# Shaping a minibinder against a YhcG domain protein

The target is a YhcG N-terminal domain-containing protein from Agathobacter, possibly just one domain of it, and the binder is an 82-residue minibinder.

Target sequence: MGYSVRNLKYIAKFAETYPDCEFVQQVVAQIPWGHNIVLMDKIANPEERKWYIEKSAQNGWSRNVLVHQIESGLYQRQVLHFWGISII

Starting design: SEEEEEEEAENLMALREMKKMGRNILSMAKAEGASPTSIASFEKALAELEANETGEDEEVFDSFIQAALKNLAPYVMRYLRQ

Modelled complex:
């Protein structure tokens, strides 16, 4: 039933989350709105959100697959772990 | 129940606000010369939102918001930040 209140809440959060219109149009809009809700709920790091947007778009992930990849720490394993090794 | 009736009323009011937002964004985009292709794409999504009277179709809202961001992001962001 009614998703309008939920959408208004996340639209307001979205405006606070993404200051750059070009980034919104070119990156954020690549994936369904429901995916973006997941990212705003679960991820505070803007670089991590961009990474999951691109991965989700490239691989055609469903919302549930996106949630699973986030909860399993995919970014940490593929990006932060790699950078940690490279710095040494 | 009384909580269900209050939630439904809030959702209908929010649906009206979403439609109003869509109409305001479209008016702004037209007045400022947005691309005809962007306007046409957004108009289609807005028409589907306008036809929705219950707010039960999650896909209609998702499509509307995605269309707004994909086609008219500068106008959306300006509207939201005023």
């Amino acid at each position: 039933m009614g998703y309008s209140v939920r959408n208004l809440k996340y639209i307001a959060k979205f405006a606070e989350t993404y200051p750059d219109c070009e980034f919104v149009q070119q990156v954020v809009a690549q994936i369904p709105w429901g995916h973006n809700i997941v990212l705003m709920d679960k991820i505070a790091n803007p670089e991590e959100r961009k990474w999951y947007i691109e991965k989700s778009a490239q691989n055609g992930w469903s919302r549930n697959v996106l949630v699973h990849q986030i909860e399993s720490g995919l970014y940490q394993r593929q990006v932060l772990h790699f950078w940690g090794i490279s710095i040494i | 129940s009384e909580e269900e009736e209050e939630e439904e009323a809030e959702n209908l009011m929010a649906l009206r606000e979403m439609k109003k937002m869509g109409r305001n964004i479209l008016s702004m985009a037209k007045a400022e010369g947005a691309s005809p292709t962007s306007i046409a794409s957004f108009e289609k999504a807005l028409a589907e939102l306008e036809a929705n009277e219950t707010g039960e179709d999650e896909e209609v809202f998702d499509s509307f918001i995605q269309a707004a961001l994909k086609n008219l992001a500068p106008y959306v962001m300006r509207y939201l930040r005023q």

Every structure and outcome here comes from computational prediction, with nothing measured in the lab.

The starting design meets the target with two helices. On helix 1, binder Asn11, Ala14, Glu17, Met18 and Met21 lie along the target's N-terminal stretch, from Gly2 to Ile11. On helix 3, binder Ile65 and Leu69 cover a hydrophobic patch that includes target Ile11, Phe14, Val24 and Trp33, while binder Gln66 and Arg81 hydrogen-bond to the target's backbone. Each round edits the incumbent, the best binder design so far.

## Round 1: Position 77

Problem: Predict the direction in which changing methionine 77 to phenylalanine shifts affinity for the target.

Solution: Upward; predicted affinity rises. On helix 3, binder Met77 touches target Phe14, Ala15 and Cys21. The new ring keeps target Phe14 and Cys21 and reaches Tyr18, Pro19, Asp20 and Val24. This broader fit may outweigh the contacts that binder Arg81 loses nearby. Phe77 joins the incumbent.

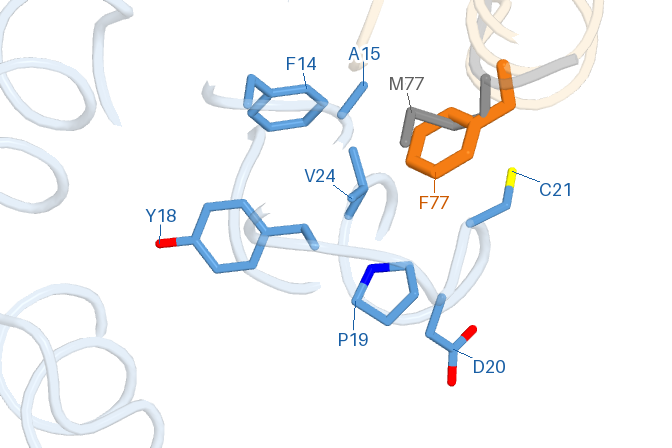
Methionine 77 (gray) to phenylalanine (orange), with target residues including Phe14, Tyr18, Pro19 and Val24 in blue. The close-ups each come from a single predicted structure, whose polar contacts are dashed; some don't hold up in repeat predictions, and the text doesn't count them.

## Round 2: Positions 56 and 70

Problem: How would glutamate 56 to arginine, together with lysine 70 to serine, change the binder's engagement with the target?

Solution: The pair weakens predicted engagement. Before and after, loop position 56 only grazes target Tyr3, and position 70 on helix 3 grazes target Gln25 and Ala29. Elsewhere, binder Met21 and Ile65 lose touch with target Ile11, which may matter, but neither edit can be singled out. The incumbent stays.

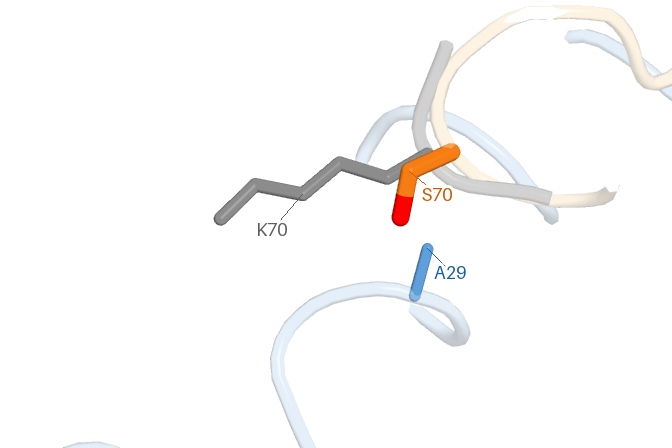
Lysine 70 to serine, beside target Ala29.

## Round 3: Position 44

Problem: Is binding to the target diminished in the lysine 44 to glutamate variant?

Solution: No, predicted binding is essentially undiminished. Position 44 sits on helix 2, and neither side chain makes lasting contact with the target, which probably explains why the charge reversal is tolerated. The incumbent keeps Lys44.

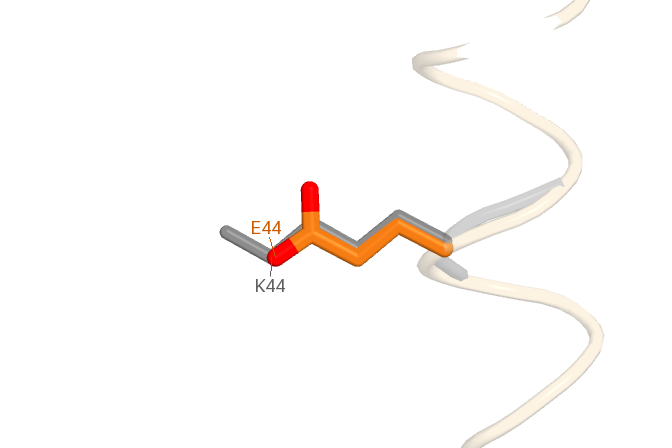
Lysine 44 to glutamate, with no target residue near enough to draw.

## Round 4: Position 74

Problem: Could changing proline 74 to tryptophan cost the binder some of its grip on the target?

Solution: Yes, the modelled grip loosens. Both residues rest against target Cys21 from helix 3, so the large ring gains no new partner, and binder Phe61 loses contact with target Asn7. Proline can bend a helix, and replacing it may alter how helix 3 lies. Pro74 stays.

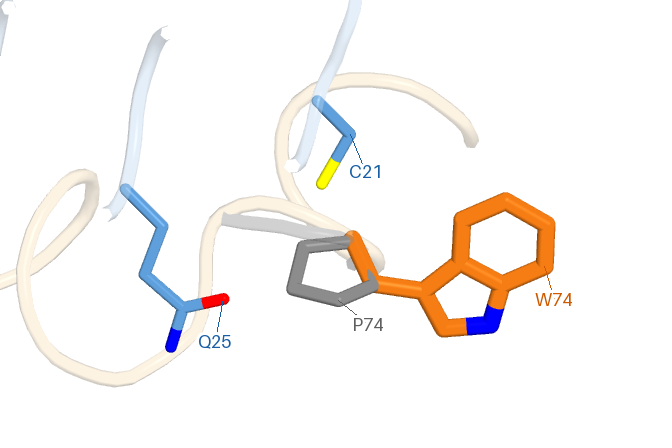
Proline 74 to tryptophan, near target Cys21 and Gln25.

## Round 5: Position 77

Problem: Does the phenylalanine 77 to lysine variant retain less affinity for the target than the incumbent?

Solution: No, it is predicted to retain about the same. Lysine gives up most of the ring's packing but still touches target Cys21 and hydrogen-bonds to the backbone of target Pro19, a bond that binder Arg81 loses. A polar link from this position apparently can stand in for aromatic packing. The incumbent keeps Phe77.

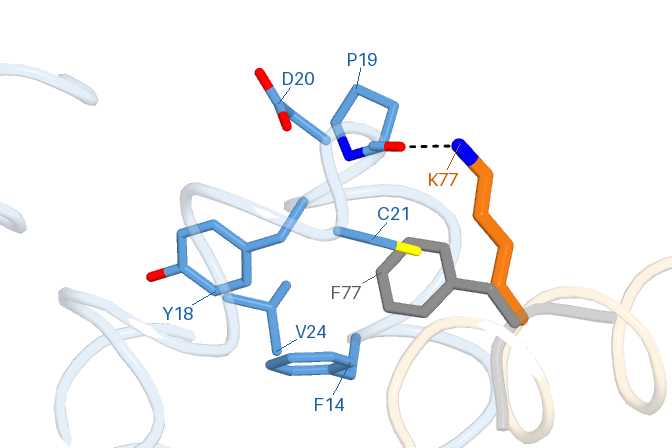
Phenylalanine 77 to lysine, among target Phe14, Pro19, Cys21 and their neighbours.

## Round 6: Position 66

Problem: Which way does changing glutamine 66 to leucine shift affinity for the target?

Solution: Downward; affinity is expected to drop. Binder Gln66, on helix 3, hydrogen-bonds to the backbone of target Ala29 and Ile31. Leucine has no side-chain amide and merely leans on target Ala29. Losing those bonds is the likely cost, even though others appear from binder Glu7 and Arg81. Gln66 stays.

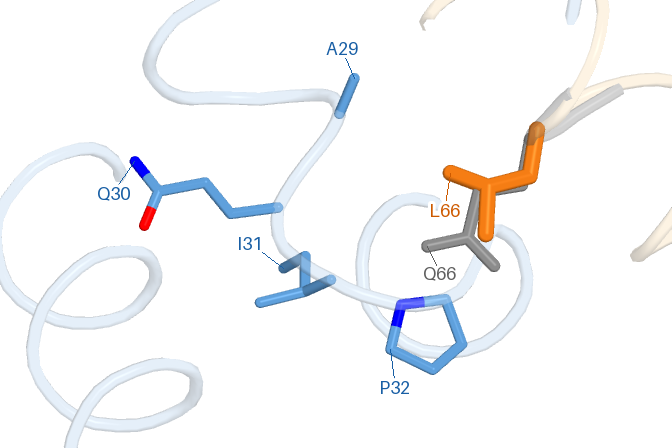
Glutamine 66 to leucine, beside target Ala29, Gln30, Ile31 and Pro32.

## Round 7: Positions 57 and 61

Problem: How would aspartate 57 to isoleucine, with phenylalanine 61 to tyrosine, change engagement with the target?

Solution: Together they weaken computed engagement. Loop position 57 loses its faint touch on target Tyr3. On helix 3, binder Tyr61 still meets target Tyr3 and Ser4 and adds a hydrogen bond to the serine, but lets go of target Asn7. The salt bridge from binder Glu58 to target Arg6 also disappears. Either edit could be responsible, and neither is kept.

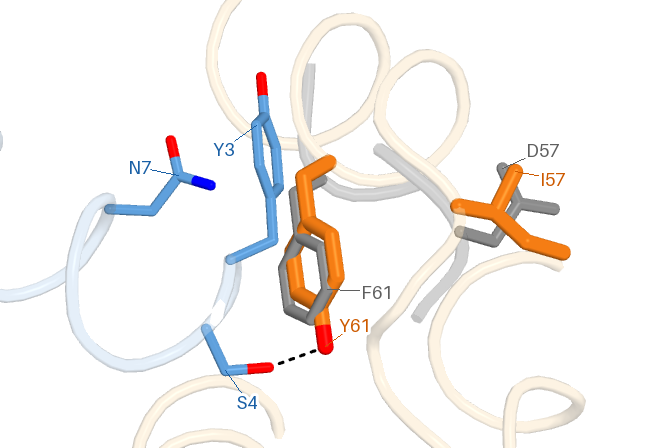
Phenylalanine 61 to tyrosine and aspartate 57 to isoleucine, with target Tyr3, Ser4 and Asn7.

## Round 8: Positions 61 and 74

Problem: Is binding diminished in the variant combining phenylalanine 61 to glutamate with proline 74 to leucine?

Solution: Yes, predicted binding is greatly diminished. In the incumbent, Phe61 lies against target Tyr3, Ser4 and Asn7, and binder Pro74 against target Cys21. The variant cannot be placed reliably on the target, so there are no new contacts to explain the loss. Both edits are dropped.

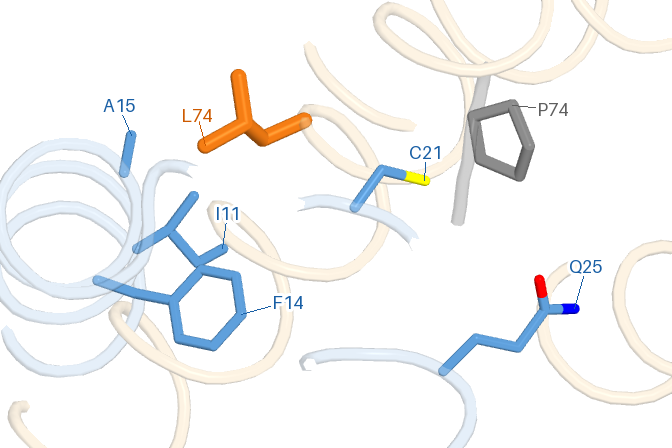
Proline 74 to leucine, overlaid on the incumbent's pose, with target residues including Phe14, Cys21 and Gln25.

## Round 9: Position 14

Problem: Could changing alanine 14 to tyrosine cost the binder some of its grip?

Solution: Yes, the predicted grip loosens. Binder Ala14, on helix 1, nestles against target Ser4, Val5 and Leu8. Tyrosine trades target Val5 for Asn7, while binder Asn11 and Met18 both lose contacts. The ring is probably too bulky for this close approach between helices. Ala14 stays.

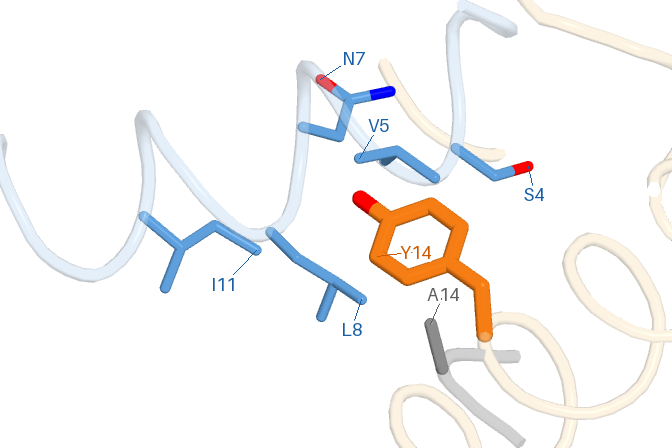
Alanine 14 to tyrosine, facing target Ser4, Val5, Asn7, Leu8 and Ile11.

## Round 10: Positions 61 and 70

Problem: With phenylalanine 61 to threonine and lysine 70 to glutamine, does the variant retain less affinity than the incumbent?

Solution: No, its computed affinity is about the same. Binder Thr61 replaces ring packing with hydrogen bonds to target Asn7, and binder Gln70 only brushes target Ala29. Binder Asp62 gains a salt bridge to target Arg6, while binder Asn11 and Gln66 lose some hydrogen bonding. Gains and losses seem to cancel, and the incumbent stays.

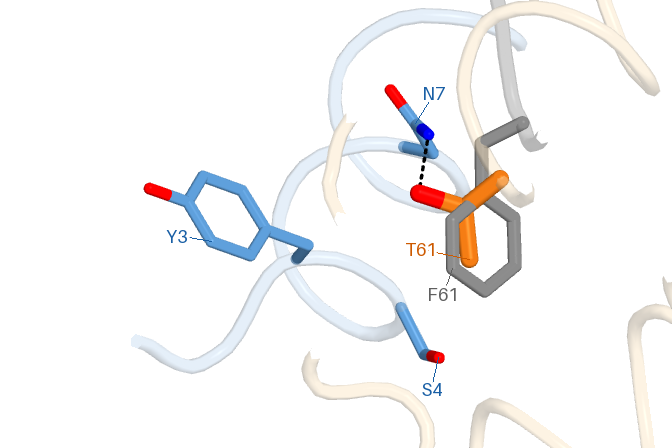
Phenylalanine 61 to threonine, beside target Tyr3, Ser4 and Asn7.

## Round 11: Positions 61 and 74

Problem: Predict the direction in which phenylalanine 61 to asparagine, plus proline 74 to phenylalanine, shifts affinity.

Solution: Downward; predicted affinity drops steeply. No trustworthy arrangement of the complex emerges, so the fate of the old contacts with target Tyr3, Ser4, Asn7 and Cys21 is unknown. Rounds 4 and 8 cast suspicion on replacing the proline, though the asparagine may contribute. Neither edit is kept.

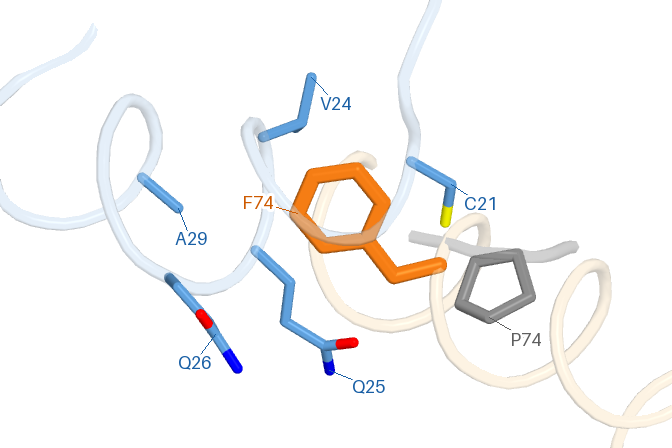
Proline 74 to phenylalanine, overlaid on the incumbent's pose, with target residues including Cys21, Val24 and Gln25.

## Round 12: Position 77

Problem: How would changing phenylalanine 77 to tryptophan affect engagement with the target?

Solution: It weakens modelled engagement. Tryptophan keeps target Phe14, Pro19, Cys21 and Val24 but loses Tyr18 and Asp20. It also takes over binder Arg81's hydrogen bond to the backbone of target Pro19. Lysine makes that same trade without penalty, so the rigid bulk of the larger ring is a likelier cause. Phe77 stays.

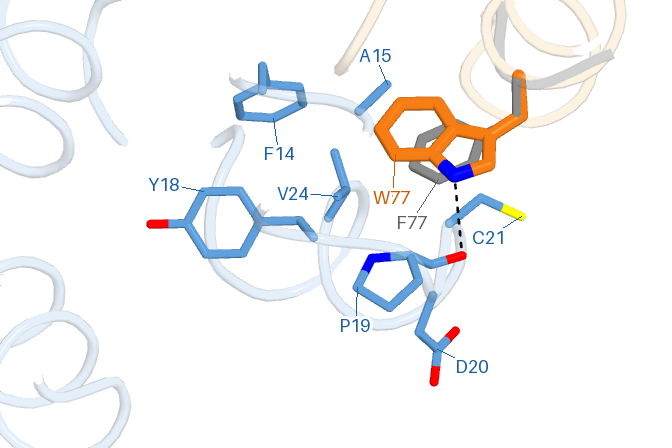
Phenylalanine 77 to tryptophan, among target Phe14, Tyr18, Pro19, Val24 and their neighbours.

## Round 13: Position 17

Problem: Is binding to the target diminished in the glutamate 17 to alanine variant?

Solution: No, it is predicted to hold about level. In the incumbent, Glu17 on helix 1 only skims target Leu8, and alanine does likewise, suggesting that the charged group adds little. The incumbent keeps Glu17.

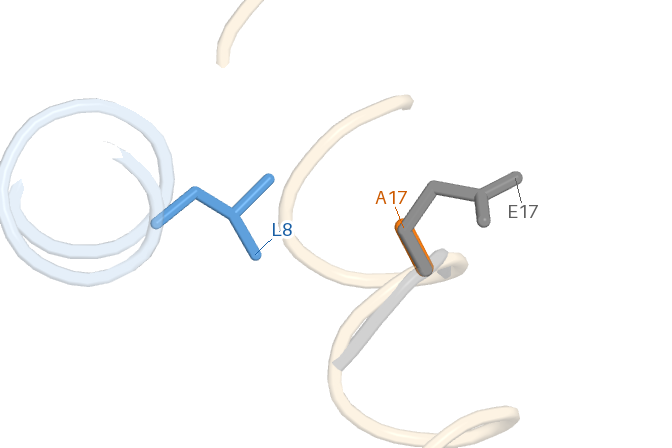
Glutamate 17 to alanine, near target Leu8.

## Round 14: Position 73

Problem: Could changing alanine 73 to leucine cost the binder some of its grip?

Solution: Yes, the grip is expected to loosen. Binder Ala73, on helix 3, sits against target Gln25, and leucine also reaches target Cys21 and Val24. However, binder Asp62 parts from target Trp33, and binder Gln66 loses its bond to target Ile31. The extra bulk may prop the helix away, gaining local contact at the expense of the wider fit. Ala73 stays.

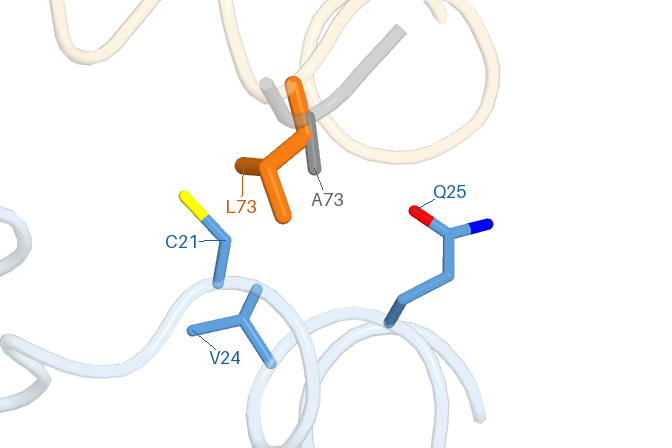
Alanine 73 to leucine, with target Cys21, Val24 and Gln25.

## Round 15: Positions 11 and 18

Problem: With asparagine 11 to aspartate and methionine 18 to leucine, does the variant retain less affinity than the incumbent?

Solution: No, it is predicted to hold more. On helix 1, binder Asp11 keeps the hydrogen bonds to target Ser4 and Val5, and adds packing and a bond from its own backbone to that serine. A carboxylate plausibly suits the start of this target helix, where backbone NH groups tend to be exposed. Binder Leu18 keeps target Leu8 and trades Asn7 for Ser4. The credit cannot be divided, and both edits join the incumbent.

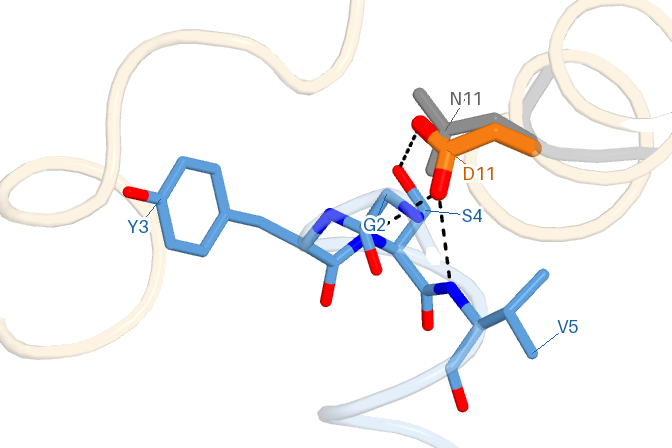
Asparagine 11 to aspartate, beside target Gly2, Tyr3, Ser4 and Val5.

## Round 16: Position 70

Problem: Which way does changing lysine 70 to arginine shift affinity for the target?

Solution: Neither way; predicted affinity is about unchanged. Both side chains are long and positively charged, and both rest on target Ala29, so the swap seems to offer nothing new. The incumbent keeps Lys70.

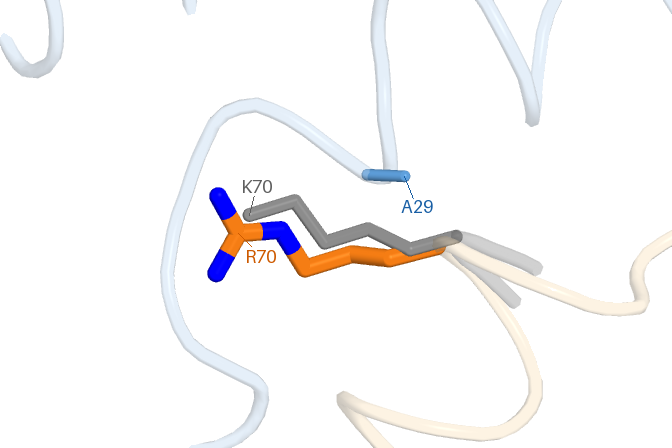
Lysine 70 to arginine, beside target Ala29.

## Round 17: Positions 61 and 70

Problem: How would phenylalanine 61 to glutamine, with lysine 70 to leucine, change engagement with the target?

Solution: The pair strengthens predicted engagement. Binder Gln61 preserves the packing against target Tyr3 and Ser4, and its amide hydrogen-bonds to target Ser4 and Asn7, a plausible match for this polar patch. Binder Leu70 stays on target Ala29 while its backbone bonds to target Gln25. Binder Asp62 and Asn71 also gain hydrogen bonds, although binder Glu58 loses its salt bridges to target Arg6 and Arg63. Neither edit is tested alone, and both are kept.

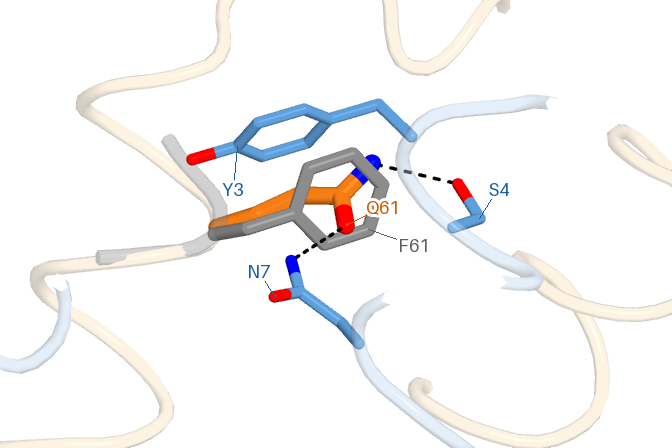
Phenylalanine 61 to glutamine, with target Tyr3, Ser4 and Asn7.

## What this target wants

The best design comes from round 17. It carries Asp11, Leu18, Gln61, Leu70 and Phe77, and is predicted to bind far better than the start.

Final design: SEEEEEEEAEDLMALRELKKMGRNILSMAKAEGASPTSIASFEKALAELEANETGEDEEVQDSFIQAALLNLAPYVFRYLRQ

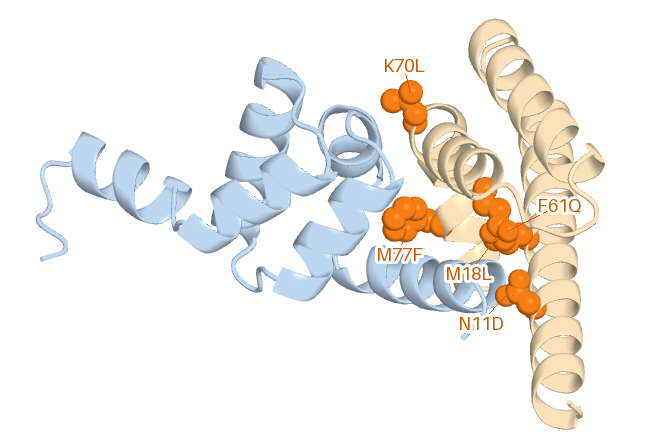
The final complex, with the target pale blue, the binder pale orange and the side chains that differ from the start as orange spheres.

The predictions favor a hydrophobic centre with polar anchors around it. Binder Ile65 and Leu69, never edited, cover the patch around target Ile11, Phe14, Val24 and Trp33. Beside the target's Pro19 loop, phenylalanine at binder position 77 does better than methionine or tryptophan, with lysine about level. Binder Gln66 supplies an amide for the backbone of target Ala29 and Ile31.

Around target Ser4, the predictions favor hydrogen-bonding side chains, Asp11 and Gln61 on the binder, though each succeeds alongside a leucine edit, at 18 and 70 respectively. Binder positions 17 and 44 tolerate the edits tried.

The predictions argue against enlarging binder Ala14 or Ala73, making Gln66 hydrophobic, or putting a large hydrophobic residue in place of Pro74. Where the binder's helices come close to this target, they favor side chains that stay small.